User: A phenylalanine sits on a strand of this target, in a site rich in lysines. The target is a coil containing protein from unclassified Caudoviricetes, and the binder is a nanobody.

Target sequence: MITRVSVEFKQGVKVLKKGVSTLEKLESALCKIMCEEKALIYRESLQNGNTLSGIVVDSERRIKLTVKPLHN

Starting nanobody: DVQLVESGGGSVQAGGSLRLSCAASGKTSSISVMGWFRQAPGKEREGVAAGSVDSGDTYYADSVKGRFTVSLDNAENTVYLQMNSLKPEDTALYYCAADNFGFEDWTVPENYDYWGQGTQVTVSS

How do they meet?

Advisor: The complexes are computer models, so every structure and binding outcome here is predicted rather than measured. Numbering runs sequentially along each chain, with no antibody scheme.

That phenylalanine is target F9, contacted by F101 and F103 in the binder's CDR3 loop. Nearby, binder D99 and D113 form salt bridges with target K17, and binder E104 pairs with target R4. CDR1 and CDR2 face a target helix carrying K25, S28 and K32.

User: Binder F103 rests against target F9, K17, K18 and G19. Is binding preserved, improved, or reduced following F103L?

Advisor: Greatly reduced, in the prediction. No reliable bound arrangement emerges. Leucine is hydrophobic too, but probably cannot replace a broad, flat ring against these strands.

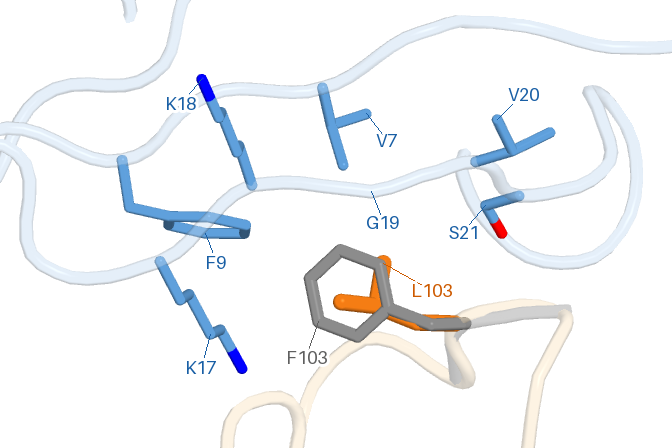
F103L is shown with target residues including F9, K17 and G19, with the old side chain gray, the new one orange and the target blue. Dashes in these pictures mark polar contacts in a single prediction; some don't hold up in repeat predictions, and the text doesn't count them.

User: Binder E104 pairs with target R4 and lies against target V20, their backbones hydrogen bonded. What's the verdict on E104I?

Advisor: Unfavorable: much weaker predicted binding. The nanobody has no convincing placement. Isoleucine cannot form the salt bridge, which may help hold the backbones in register.

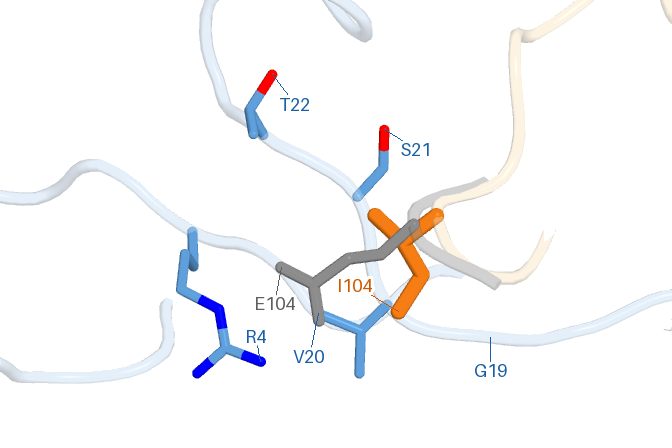
E104I is overlaid on the earlier pose near target R4 and V20.

User: Binder S55, in CDR2, has no lasting target contact. Can you tell me whether S55D damages the interface?

Advisor: No, it is predicted to benefit binding greatly. The aspartate forms a salt bridge with target K25, so the gain plausibly comes from giving an idle position a charged partner. This becomes the current lead.

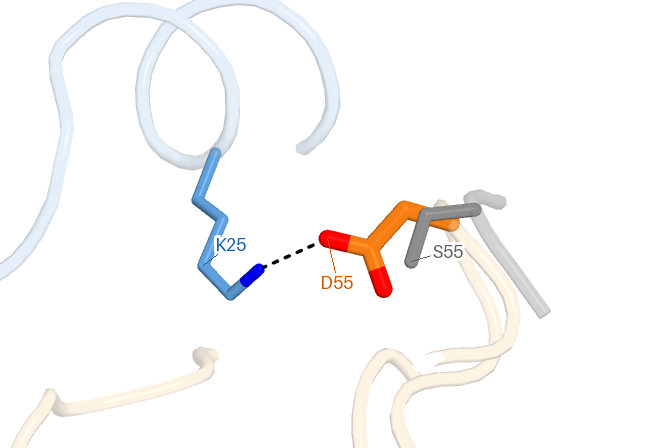
S55D is shown with target K25.

User: In this lead, binder S32 in CDR1 hydrogen bonds to target K32. Estimate whether S32Q improves, impairs, or maintains binding.

Advisor: It likely impairs it, by a large predicted margin. The glutamine only grazes target S28, A29 and K32. In these surroundings, the longer side chain seems unable to replace serine's hydrogen bond.

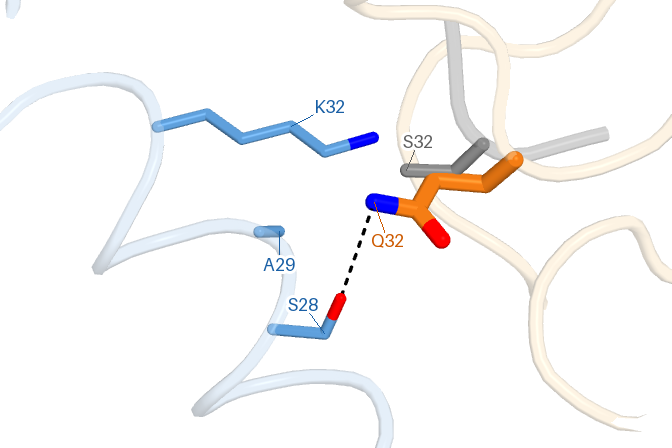
S32Q is shown with target S28, A29 and K32.

User: In CDR3, binder N100 hydrogen bonds to target K17, and binder Y114 brushes target R61. Tighter or looser after N100Q with Y114R?

Advisor: Much looser, as modelled. Q100 merely skims target A29 and I33, and R114 has no stable contact. Binder S29, D54 and F101 gain contacts, but the binder's S32 hydrogen bond and its D54 and D55 salt bridges disappear. Those losses may explain the drop, though neither mutation can be singled out.

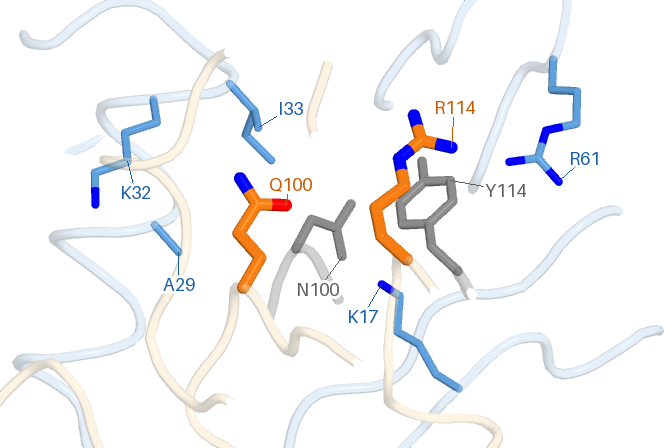
N100Q and Y114R are shown with target K17, A29, K32, I33 and R61.

User: Back to binder F103, lying on target F9 and the K17 to G19 stretch. Is binding preserved, improved, or reduced following F103M?

Advisor: Sharply reduced, by prediction, with no dependable pose. Methionine is long and flexible, but apparently that is no substitute for an aromatic face.

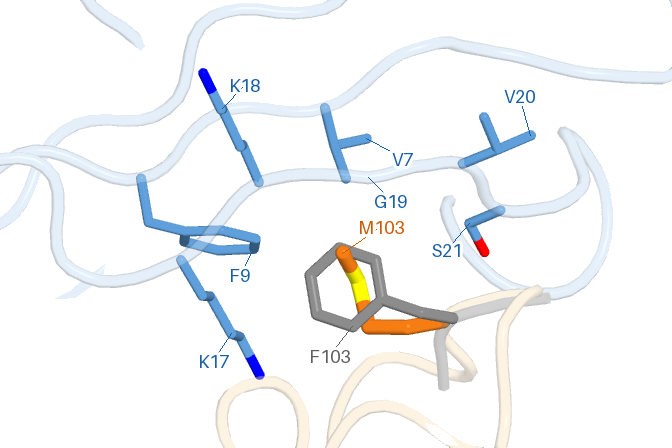
F103M is shown with target residues including F9, K17 and K18.

User: And the verdict on F103N, replacing that same ring against target F9?

Advisor: Unfavorable: far weaker computed binding. The complex is again uncertain. A small polar amide probably covers little of this patch and is costly to take out of water.

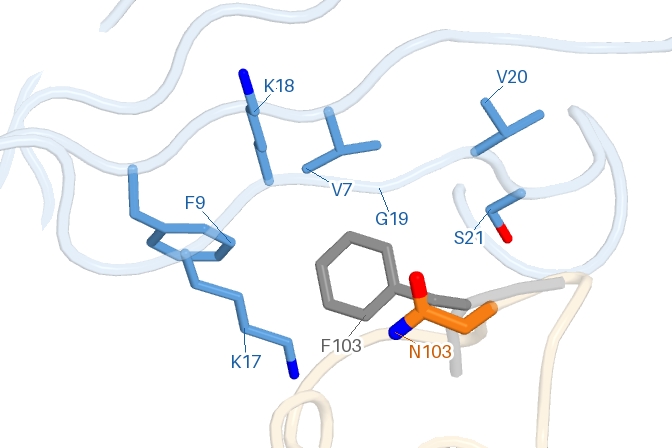
F103N is shown with target residues including F9, K18 and G19.

User: Binder F101 nestles among target V7, F9, S21, L26 and A29, while binder F103 covers the neighboring strand surface. Does F101R with F103S damage the interface?

Advisor: Yes, predicted binding suffers badly, and no trustworthy pose remains. Putting a charge into a mostly nonpolar pocket while removing both rings likely dismantles the hydrophobic core. The share due to F101R is unknown.

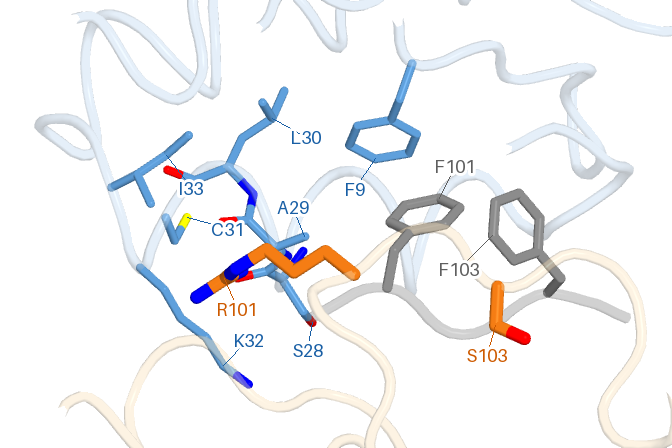
F101R and F103S are overlaid on the earlier pose near target F9, A29 and K32.

User: Estimate whether E104M improves, impairs, or maintains binding, given the glutamate's contacts with target R4 and V20.

Advisor: It is expected to impair binding severely. The binding geometry is unresolved. Methionine is unbranched and roughly glutamate's length, which suggests that the missing charge matters more than shape.

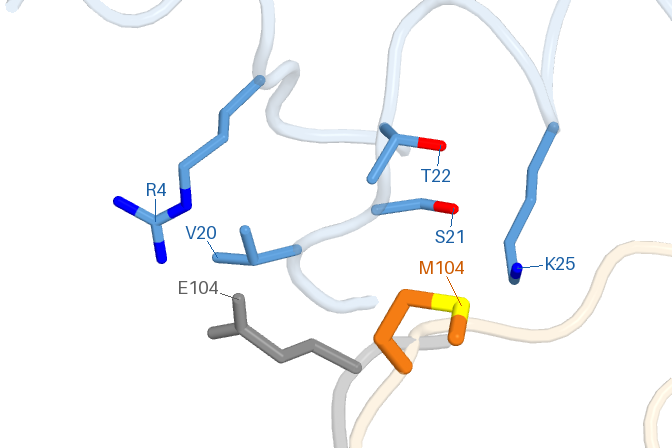
E104M is overlaid on the earlier pose near target R4, V20 and S21.

User: Binder S30, in CDR1, makes only glancing contact with target K32. Tighter or looser after S30G?

Advisor: Tighter, the prediction says. Glycine touches K32 just as lightly, so the contacts do not explain the gain. Extra backbone freedom might help the loop settle. S30G joins S55D in the current lead.

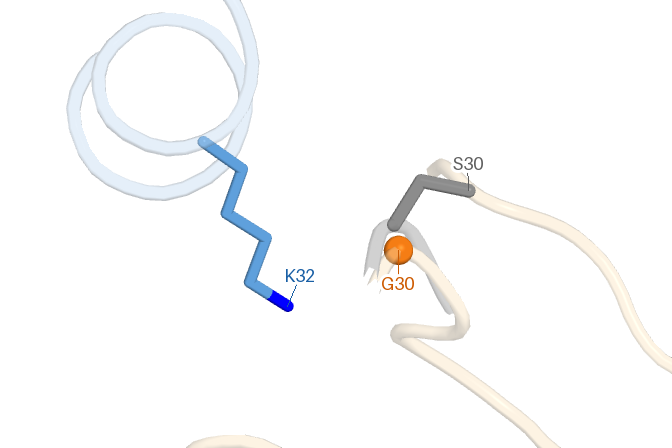
S30G is shown with target K32.

User: Binder S32 still hydrogen bonds to target K32. Is binding preserved, improved, or reduced following S32Q on this new lead?

Advisor: Reduced, as computed. The glutamine only brushes target K32, and binder D54 and D55 lose their salt bridges to target K32 and K25. The added bulk may disturb how CDR2 meets the helix.

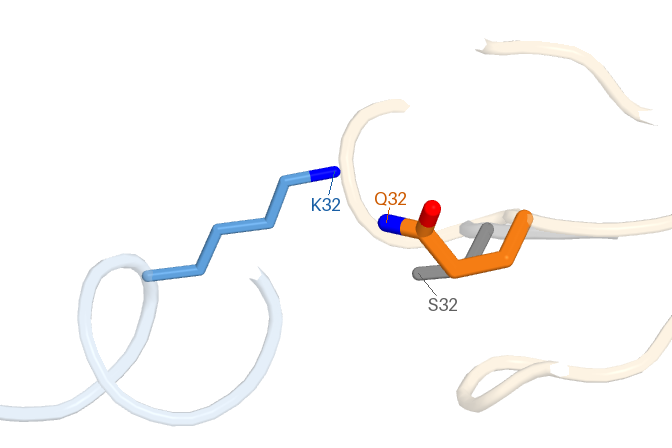
S32Q is shown with target K32.

User: Binder N100 now just grazes target A29. What's the verdict on N100R?

Advisor: Unfavorable: weaker predicted binding. Arginine forms a salt bridge with target D58, and binder D54 and F101 pick up contacts. However, binder S32 and D54 lose their bonds to target K32, and D54 also loses target S28. The new pairing seems not to repay that disruption.

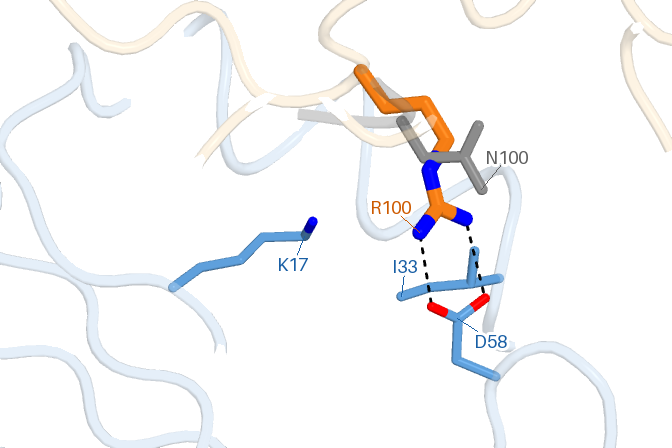
N100R is shown with target K17, I33 and D58.

User: Binder G102, between the CDR3 phenylalanines, hydrogen bonds through its backbone to target S21. Does G102M damage the interface?

Advisor: No, binding is predicted to hold. The backbone bond survives and methionine leans on target K25. There appears to be room for a side chain, but with no clear gain the current lead stays.

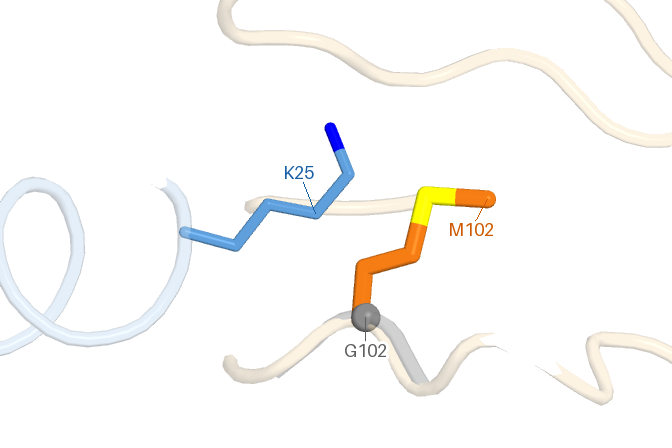
G102M is shown with target K25.

User: Binder D54, in CDR2, bonds to target S28 and K32, and binder F103 sits against target F9 and K17 to G19. Estimate the effect of D54L with F103D.

Advisor: It likely impairs binding heavily, with no credible complex predicted. Losing the ring could suffice, judging by earlier rounds, but leucine also removes D54's polar group, and the effects cannot be separated.

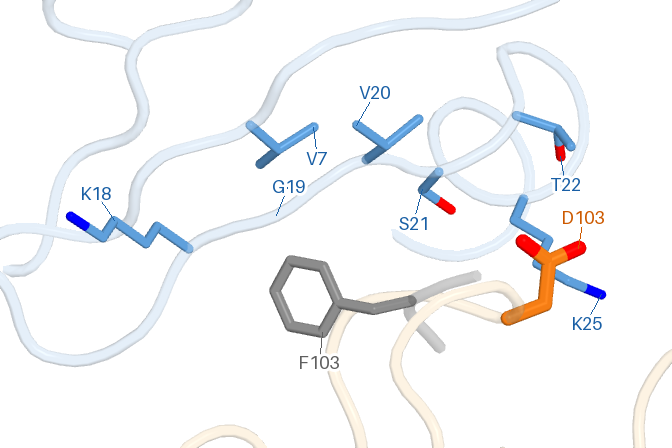
F103D is overlaid on the earlier pose near target K18, G19 and V20.

User: Binder Y59, in CDR2, lightly touches target K25. Tighter or looser after Y59S?

Advisor: Neither, really, in the model. Serine makes no persistent contact, and binder D54 loses its hydrogen bond to target S28. The tyrosine seems peripheral, and the mutation is not kept.

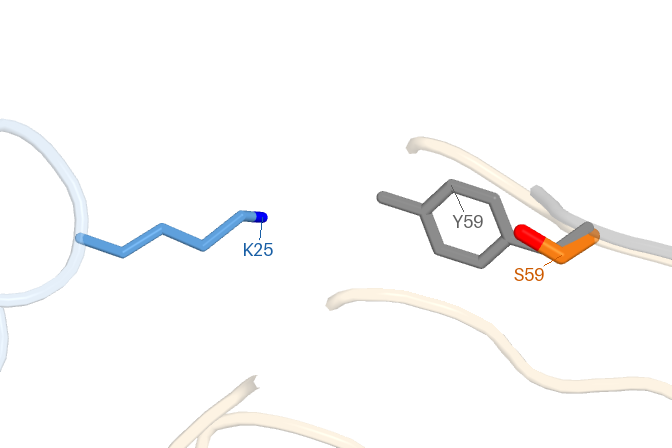
Y59S is shown with target K25.

User: Binder D113, in CDR3, forms a salt bridge with target K17. Is binding preserved, improved, or reduced following D113S?

Advisor: Preserved, by prediction. Serine scarcely reaches K17, but binder D99 also pairs with that lysine and may be enough. The current lead keeps D113.

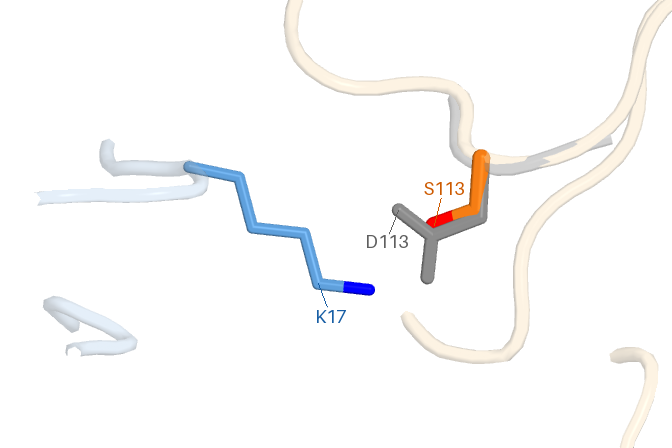
D113S is shown with target K17.

User: Binder S32 hydrogen bonds to target K32, and the backbone of binder G102 to target S21. What's the verdict on S32Q and G102M together?

Advisor: Favorable: stronger predicted binding. Q32 now lies against target K25 and hydrogen bonds to its backbone. M102 keeps the S21 bond and also presses on K25, while binder S52 gains a hydrogen bond to that lysine. On the same lead, S32Q alone is worse and G102M alone neutral, so they appear to cooperate, perhaps because methionine steers glutamine toward a new partner. Both enter the current lead.

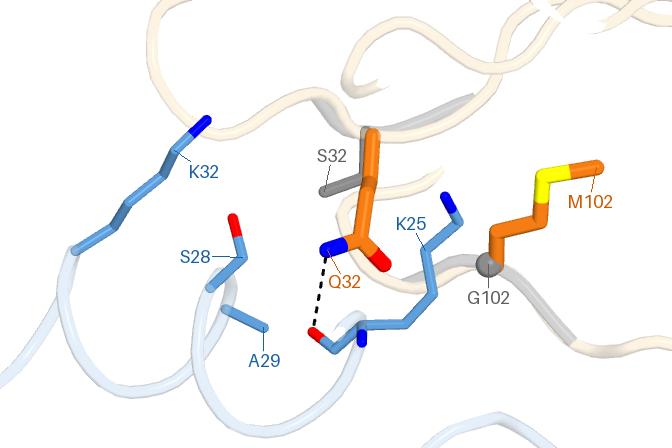
S32Q and G102M are shown with target K25, S28, A29 and K32.

User: Binder S29, in CDR1, makes a backbone hydrogen bond to target K32, and binder E104 engages target R4 and V20. Does S29Y with E104L damage the interface?

Advisor: Yes, modelled binding suffers greatly, leaving no well-defined pose. That fits the other nonpolar replacements of E104, although S29Y may contribute.

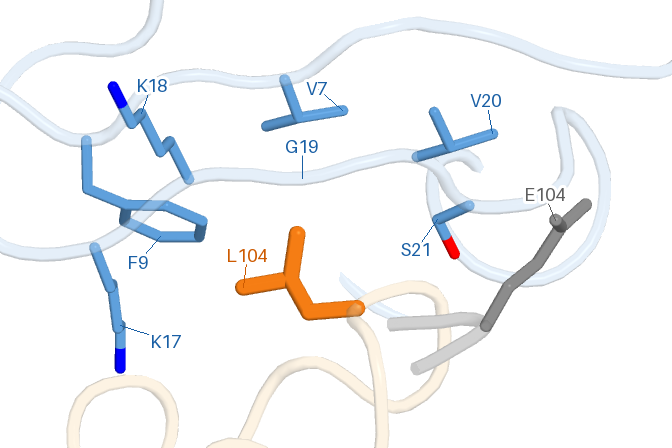
E104L is overlaid on the earlier pose near target G19, V20 and S21.

User: Which design comes out best overall?

Advisor: The one carrying S30G, S32Q, S55D and G102M. It is predicted to bind far better than the start, with a confidently modelled interface.

Final sequence: DVQLVESGGGSVQAGGSLRLSCAASGKTSGIQVMGWFRQAPGKEREGVAAGSVDDGDTYYADSVKGRFTVSLDNAENTVYLQMNSLKPEDTALYYCAADNFMFEDWTVPENYDYWGQGTQVTVSS

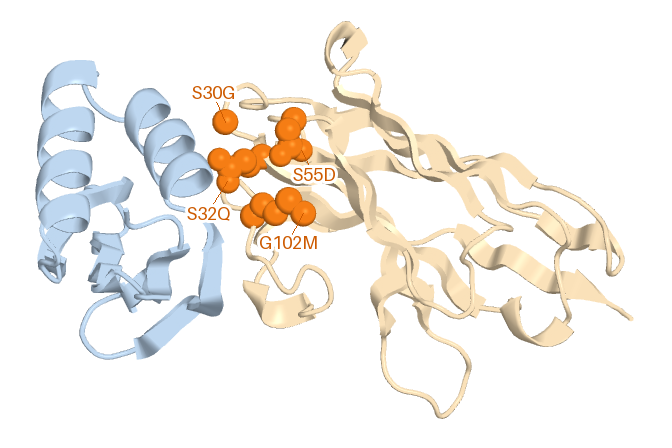
The whole final complex is shown with the target pale blue, the binder pale orange and the side chains that differ from the start as orange spheres.

User: So what does this target want from a binder?

Advisor: The predictions favor an aromatic core bordered by acids. Binder position 103 prefers phenylalanine against target F9 and K17 to G19, and position 104 prefers glutamate facing target R4. Binder F101 fills the pocket between strands and helix, though it is never changed alone. At target K17, binder D99 and D113 supply negative charge, with D113 apparently dispensable.

Along the helix, the predictions favor surrounding target K25, with aspartate at binder 55 and with glutamine at 32 and methionine at 102 as a pair. Glycine is favored at binder 30. They argue against trading F103 for a nonaromatic residue, making E104 nonpolar, introducing Q32 alone, or lengthening binder N100 at the expense of bonds to the helix.